The binder covers a surface of loops and short strands, where acidic side chains lie among nonpolar and aromatic ones, on a Knr4/Smi1-like domain-containing protein from Cellulomonas.

The target sequence, possibly one domain of the protein: MSTPDVSTEFRRLRAHLERLAPGSATTFNPPATAEELERLDEVLDGRTPPELRELLLVANGQDDPSGVHGMLNHLSFCSVDELIRFHRELAAGNRRTPAPQPSAYRWATWSPDWIPVMTADGDALMIDLDPGESGTAGQVFVRPEDPELDPPLADSLGGYLARANELIEAGEYEADDDVVTIVELY

The starting design, a 65-residue minibinder that meets the target with two helices: LDFLLEEYREVLKEYMAMKREAFERAQSSSSSSSAEQAARDRARIRQYEREIRELYRMIREARRQ

Predicted complex (target, then binder):
């Protein structure tokens, strides 16, 4: 599969949300500022995933405090500040534990190299910068709060968004005014 | 498959309602009894998320057959 342009796929998804889940579509913040992106780079030790930076340059997450207007499924797109807070909370409450190999995952429950993109109370969509022997750097997966990890959903954030758009256009989704849900992508 | 999709829709509605209720409770309180309620709310939300994940797996399997 070709590497989809994440900015293009994100704009396609937002157009779908305007039709299908206007409550979600209206929550996207203005683009992240240079200062916000500098703080993110500092927290992530210069390892901000390029595709995540591209998304944040389009919109600095969603203003969705109740968690019912998520970008996809029940997961809301993190602003820089929300990402930093969540990343720090996970680091404070977790320790890195190796996963048995071979696996798509190097780490069993948490890693500082798992970068949040979307969150809910219990689950987060993550970019994995340090995968296991059978994984791909940049792979996207859902980390549940009680982590029993399913296989990665995509090899990249752009691939994840492209797949979401394909499924929406094929009619393989549920929607109401607040959210689009896609069974295959959770 | 049809009954799995119906169950999924119902569980999702209950989950979203629970999240709205938990958010509203959190906005209106800061006491220690509210912290206990918030912990109970988070636990219930996690339970729904596990049910949703299991329903996703079952629906995907049913579609493959």
């Amino acid at each position: 599969m070709s590497t989809p342009d994440v900015s293009t796929e994100f704009r396609r998804l937002r157009a779908h949300l305007e039709r299908l889940a206007p409550g979600s579509a209206t929550t996207f913040n203005p683009p992240a500022t240079a200062e916000e992106l500098e703080r993110l780079d500092e927290v992530l030790d210069g390892r901000t995933p390029p595709e995540l930076r591209e998304l944040l340059l389009v919109a600095n997450g969603q203003d969705d405090p109740s968690g019912v207007h998520g970008m996809l499924n029940h997961l809301s797109f993190c602003s820089v500040d929300e990402l930093i807070r969540f990343h720090r909370e996970l680091a404070a409450g977790n320790r890195r534990t190796p996963a048995p190999q071979p696996s798509a995952y190097r780490w069993a429950t948490w890693s500082p190299d798992w970068i949040p993109v979307m969150t809910a109370d219990g689950d987060a969509l993550m970019i994995d910068l340090d995968p296991g022997e059978s994984g791909t750097a940049g792979q996207v997966f859902v980390r549940p709060e009680d982590p029993e990890l399913d296989p990665p959903l995509a090899d990249s954030l752009g691939g994840y968004l492209a797949r979401a758009n394909e499924l929406i256009e094929a009619g393989e989704y549920e929607a109401d005014d607040d959210v689009v849900t896609i069974v295959e992508l959770y | 498959l049809d009954f799995l999709l119906e169950e999924y829709r119902e569980v999702l509605k209950e989950y979203m309602a629970m999240k709205r209720e938990a958010f509203e409770r959190a906005q209106s309180s800061s006491s220690s009894s509210s912290a206990e309620q918030a912990a109970r709310d988070r636990a219930r939300i996690r339970q729904y998320e596990r049910e949703i994940r299991e329903l996703y797996r079952m629906i995907r399997e049913a579609r493959r057959q």

All structures and outcomes here are computed rather than measured, so they are plausible but untested. Each variant is built on the running best and compared with it. Residues belong to the binder unless marked as the target's.

What follows from E to D at position 49, in helix 2, with R to H at position 64, in the tail?

Prediction: Computed binding goes up, and this variant becomes the running best. The shorter D49 trades a hydrogen bond to the backbone of target G122 for one to target Y186, while staying near the like-charged target D123. Position 64 has no stable contact before or after, but neither mutation is tested alone.

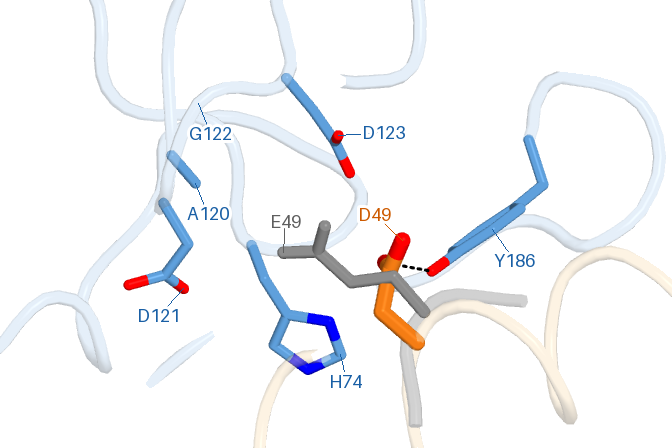
E to D at position 49 near target G122, D123 and Y186, with the old side chain gray, the new one orange and target residues blue. The close-ups each come from a single predicted structure, whose polar contacts are dashed; the text goes by what most predictions agree on, which may be fewer bonds.

How does the design respond to R to K at position 46 and R to Y at position 57, both in helix 2?

Prediction: It is far less likely to bind, by the model, and both mutations are dropped. R46 forms salt bridges with target D123 and E145, and R57 with target E148 and D150; both also hydrogen-bond to target backbone. The variant cannot be placed reliably, so its contacts are unknown. Disturbing both links to this acidic region may be too costly.

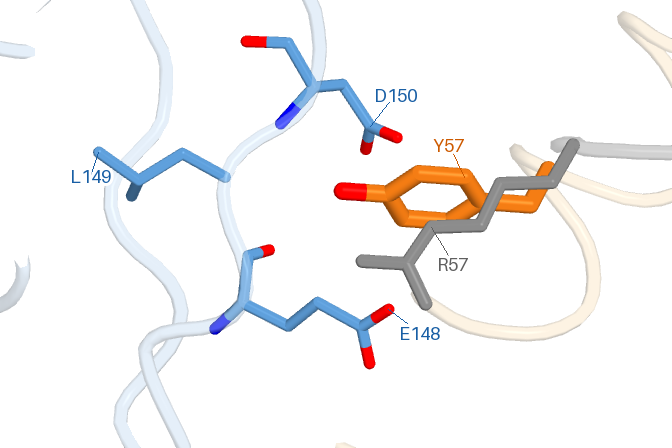
R to Y at position 57, laid onto the earlier pose beside target E148 and D150.

What about Y to W at position 15, in helix 1, with I to L at position 45, in helix 2?

Prediction: The pair is computed to be unfavorable and is set aside. W15 rests against target H74 as tyrosine does, while L45 loses a marginal contact with target D121. M16 also parts from target H74, perhaps crowded by the larger ring.

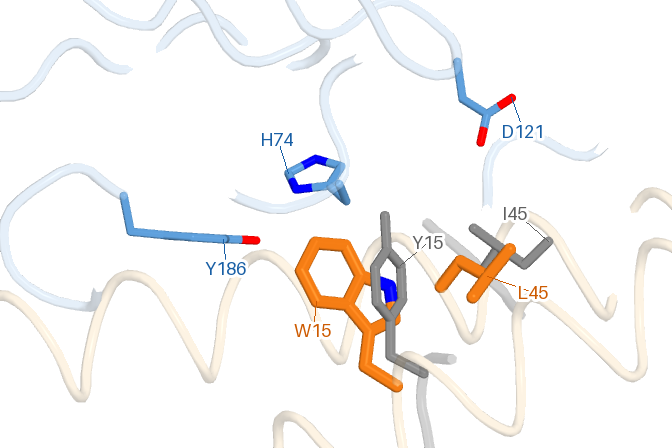
Y to W at position 15 and I to L at position 45, with target H74, D121 and Y186.

What does I to L at position 52, in helix 2, do?

Prediction: It is predicted to improve binding and is carried forward. Both isomers lie against target Y186, and Y8 now reaches that ring too. Moving the side chain's branch point may allow a closer fit.

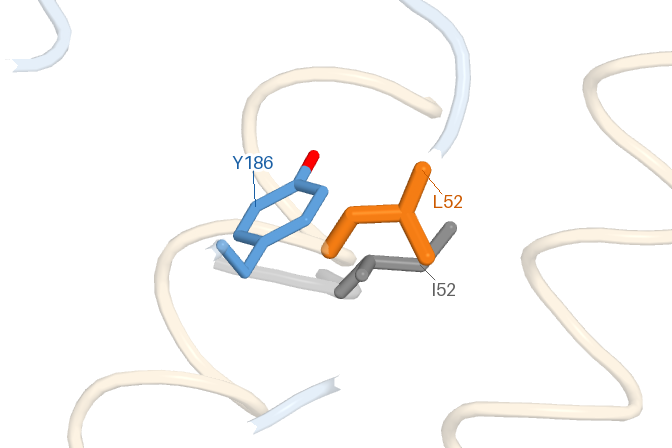
I to L at position 52 beside target Y186.

How does R to M at position 20, in helix 1, fare?

Prediction: Computed binding goes down sharply, so R20 stays. Methionine still touches target V68 but cannot make the salt bridge to target D178, suggesting that positive charge matters here. L12 also loses contact with target T181, and R53 with target Y186.

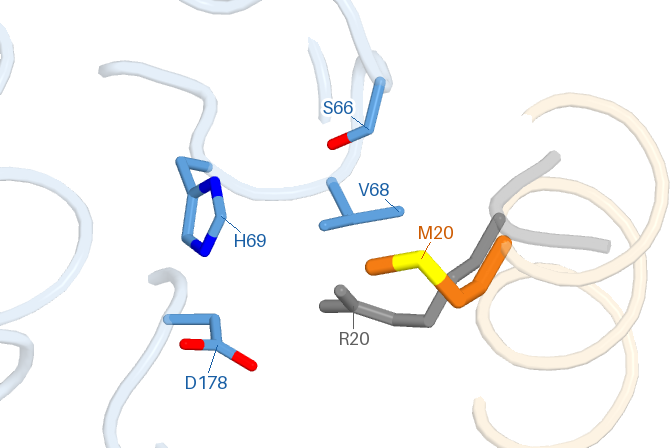
R to M at position 20 near target V68 and D178.

What comes of L to W at position 5 and M to K at position 16, both in helix 1?

Prediction: Together they are predicted to be beneficial, and both join the running best. W5 keeps target V183 and extends to target E174. K16 keeps target V68, leaves target H74 and gains salt bridges to target D176 and D178. The pose shifts, moving Y8 from target V183 and Y186 to target E174 and T181. Broader packing and better charge pairing could both contribute.

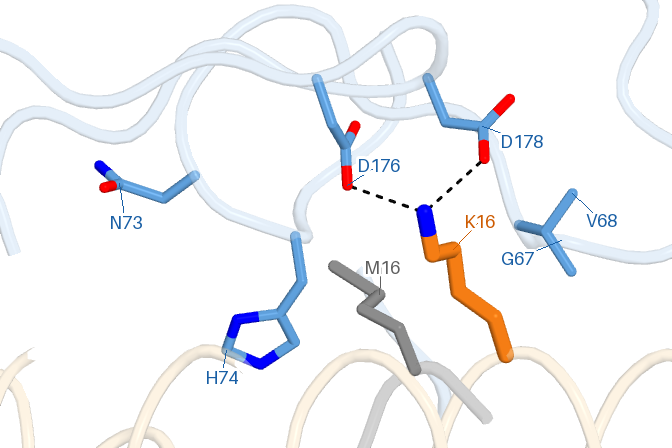
M to K at position 16 among target V68, H74, D176 and D178.

What is the effect of L to K at position 12, in helix 1?

Prediction: It is predicted to impair binding, and L12 remains. Leucine only grazes target D176 and V179, whereas lysine forms salt bridges with target E174 and D176. R60 loses its bridge to target D150, but the contacts do not clearly explain the decline.

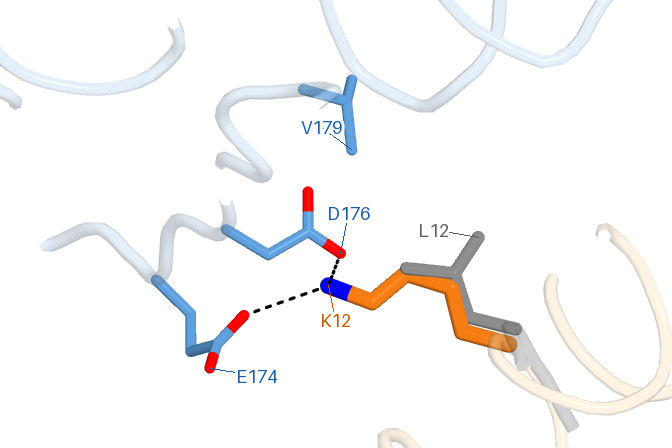
L to K at position 12 near target E174, D176 and V179.

What happens with F to Y at position 23, in helix 1, and H to R at position 64, in the tail?

Prediction: The pair is predicted to be neutral, and the running best stands. Either ring covers target P65 and S66. H64 by now touches and hydrogen-bonds to target E184, and arginine gives this up without evident net cost.

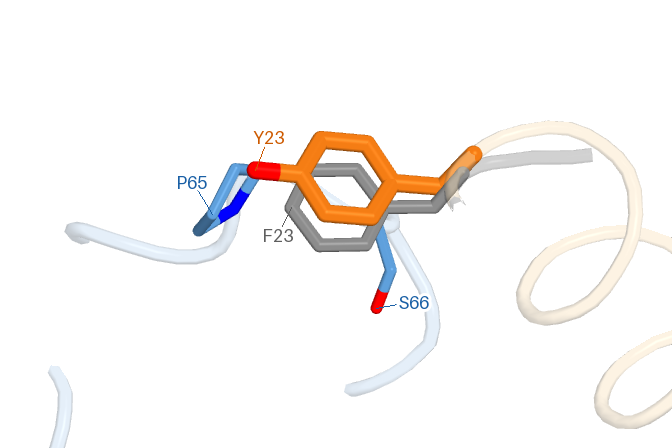
F to Y at position 23 beside target P65 and S66.

How do K to Q at position 19, in helix 1, and R to V at position 53, in helix 2, compare?

Prediction: Computed binding holds about level, and neither is kept. Q19 loses the salt bridge to target D121 but preserves the hydrogen bond to the backbone of target G67. V53 gives up target D123 and P144 yet still meets target Y186. These salt bridges appear dispensable here.

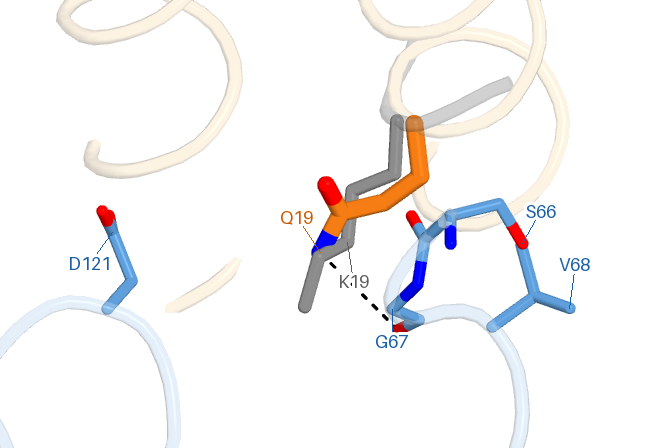
K to Q at position 19 near target G67, V68 and D121.

What results from Y to H at position 8, in helix 1, with R to Y at position 63, in helix 2?

Prediction: The variant is about as likely to bind, by the model, and is not adopted. H8 loses target E174 but keeps the hydrogen bond and packing with target T181, so a smaller polar ring may suffice. Y63 exchanges a salt bridge to target E172 for contact with target V183.

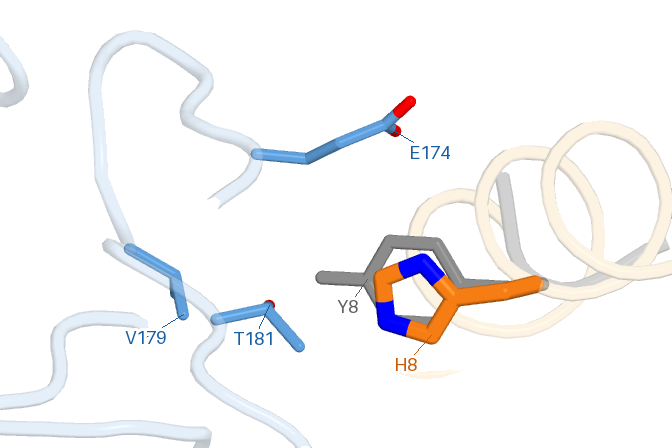
Y to H at position 8 near target E174, V179 and T181.

What about F to V at position 23, in helix 1?

Prediction: It is predicted to be neutral, and F23 stays. Valine touches target S66 but no longer target P65, suggesting that this loop does not require an aromatic partner.

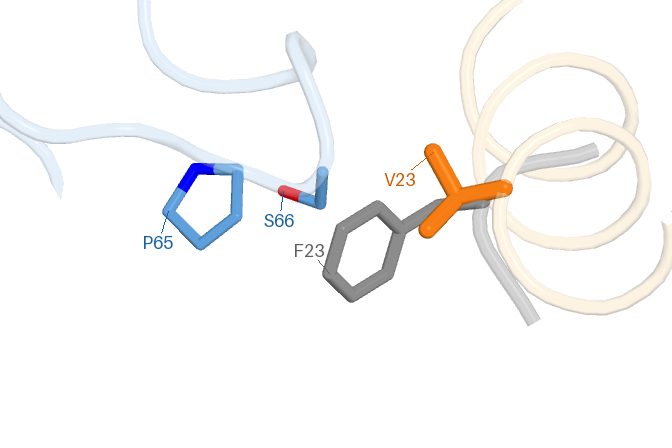
F to V at position 23 beside target P65 and S66.

What does R to K at position 57, in helix 2, do?

Prediction: Computed binding is essentially unchanged, as is the running best. Lysine keeps the charge but not the salt bridge to target D150, and R60 loses its own bridge there. Pairing with that aspartate seems to add little.

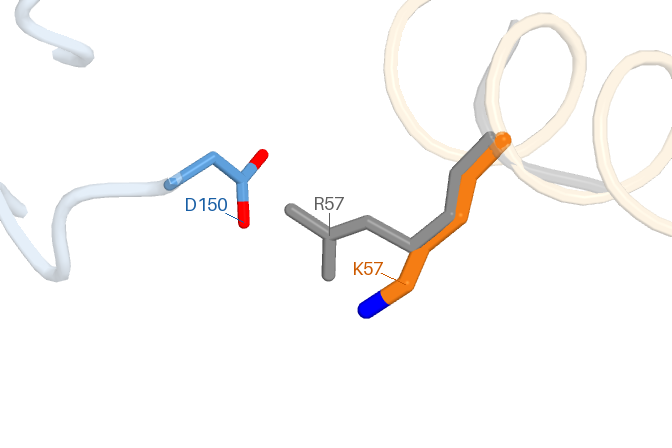
R to K at position 57 near target D150.

How does Y to L at position 15, in helix 1, fare with D to Y at position 49, in helix 2?

Prediction: The combination is predicted to be deleterious and is discarded. L15 loses target H74. Y49 replaces a like-charge approach to target D121 with a hydrogen bond and lies against target H74, A120 and D121. These gains may not offset losing the ring at 15, though either mutation could be responsible.

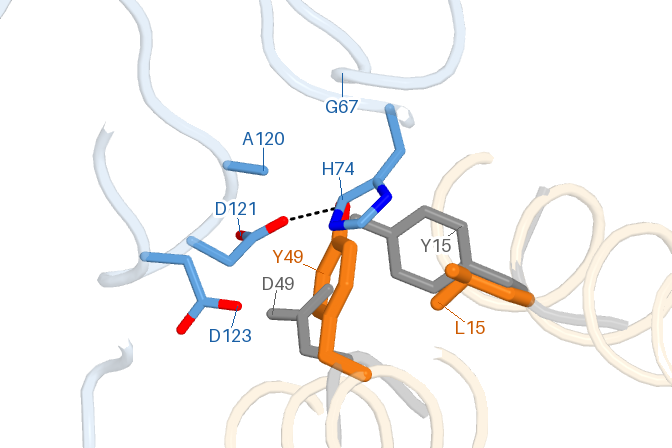
D to Y at position 49 and Y to L at position 15, around target H74, A120 and D121.

What follows from K to L at position 16 and K to L at position 19, both in helix 1?

Prediction: They are computed to be strongly unfavorable, so both lysines stay. No dependable placement emerges for the variant. Leucine can supply neither K16's salt bridges to target D176 and D178 nor K19's polar links to target G67 and D121, which plausibly explains the loss.

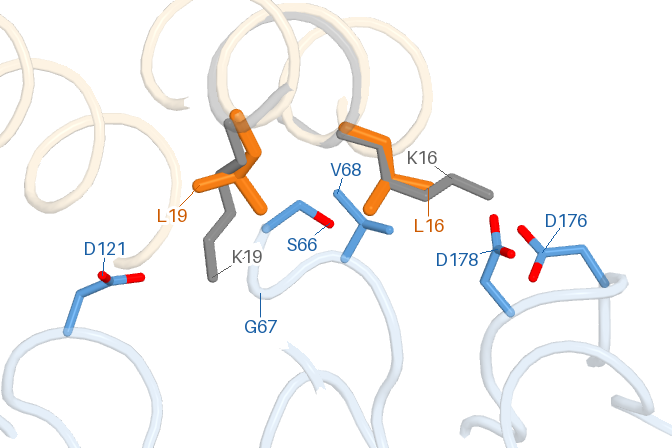
K to L at positions 16 and 19, laid onto the earlier pose near target G67, D121, D176 and D178.

What comes of Y to M at position 56 and R to Y at position 60, both in helix 2?

Prediction: The variant is more likely to bind, by the model, and becomes the running best. M56 releases target N73 and H74 but remains against target T181, V183 and Y186. Y60 still covers target V183 and E184, without arginine's backbone hydrogen bonds or bridge to target D150. Meanwhile R46 gains links to target D121 and D123. This largely nonpolar patch may reward fit over polar bonds.

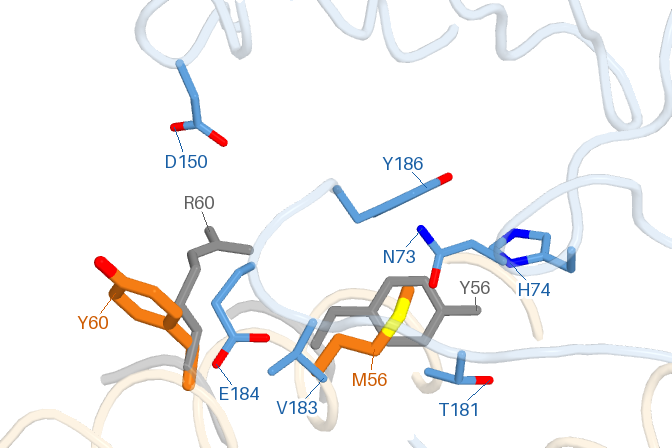
Y to M at position 56 and R to Y at position 60, with target H74, T181, V183, E184 and Y186.

What happens with Y to F at position 15 and K to R at position 19, both in helix 1?

Prediction: Computed binding goes down, and neither is retained. F15 still meets target H74 but lacks the hydroxyl that now bonds to target D121. R19 keeps lysine's contacts and adds a hydrogen bond to the backbone of target S66. The missing hydroxyl is a plausible cause, though arginine's bulk could also matter.

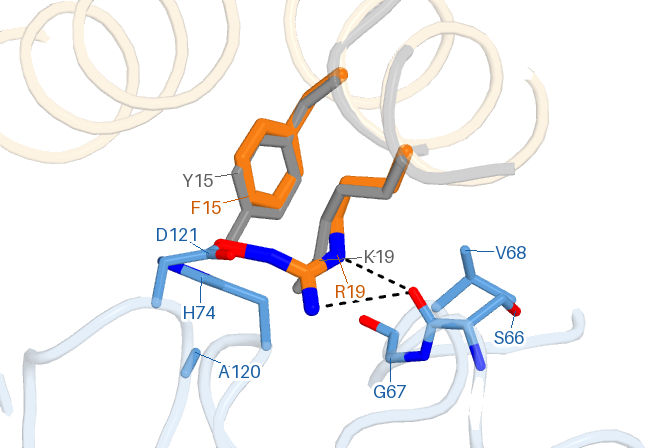
K to R at position 19 and Y to F at position 15, near target S66, G67, H74 and D121.

What is the effect of R to I at position 9, in helix 1?

Prediction: It is predicted to impair binding, so R9 stays. A salt bridge to target E174 gives way to a glancing contact, which suggests a need for charge and reach here.

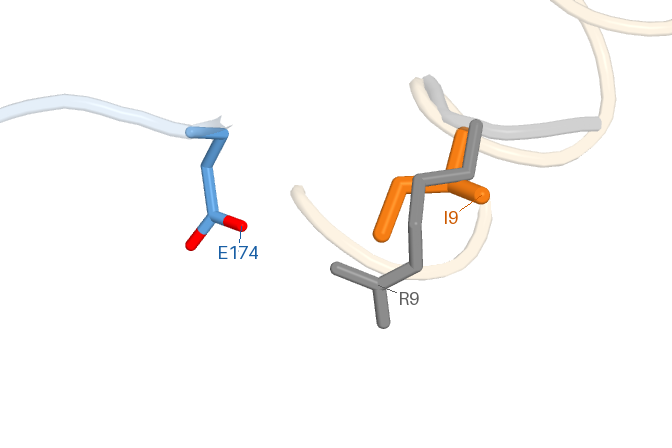
R to I at position 9 beside target E174.

How does the design respond to K to I at position 19, in helix 1, with R to S at position 63, in helix 2?

Prediction: It is much less likely to bind, by the model, and both mutations are rejected. The variant's bound arrangement is uncertain. Isoleucine cannot reproduce K19's polar bonds to target G67 and D121, nor serine R63's salt bridges to target E172 and E184, so support may weaken on both helices.

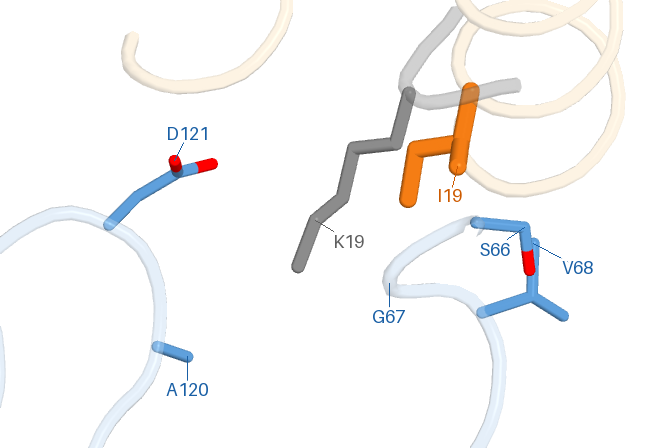
K to I at position 19 near target G67 and D121.

The best design overall carries W5, K16, D49, L52, M56, Y60 and H64. It is predicted to bind far better than the start, with a confidently modelled interface.

Its sequence: LDFLWEEYREVLKEYKAMKREAFERAQSSSSSSSAEQAARDRARIRQYDRELRELMRMIYEARHQ

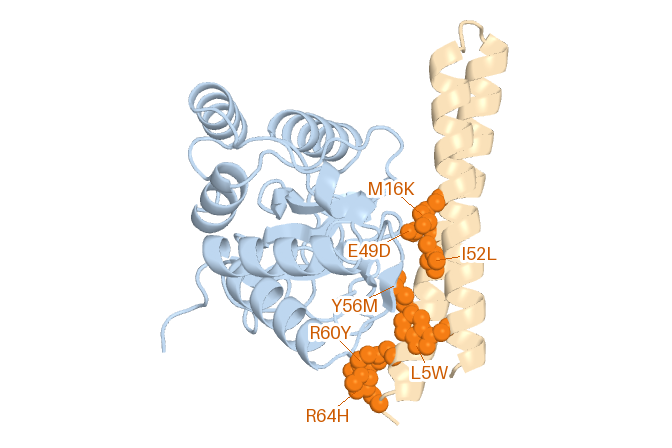
The whole final complex, with the target pale blue, the binder pale orange and side chains that differ from the start as orange spheres.

The predictions favor well-placed positive charge on helix 1: R9 facing target E174, and K16 and R20 near target V68 and D178, although R20 ends without its salt bridge. They also point to tyrosine at 15 against target H74 and D121, and a hydrogen-bond donor at 19 for target G67. On helix 2 they lean toward R46 beside target D123 and E145, and a short aspartate at 49. Around target T181, V183 and Y186, they favor nonpolar or aromatic residues: W5, L52, M56 and Y60. Of these preferences, only those at 9, 20 and 52 rest on single mutations.

Positions 8, 23, 53 and 57 appear to tolerate some substitution. The predictions argue against lysine at 12, against aliphatic replacements for the basic residues of helix 1 that face the target, and against judging a mutation by its new salt bridges alone.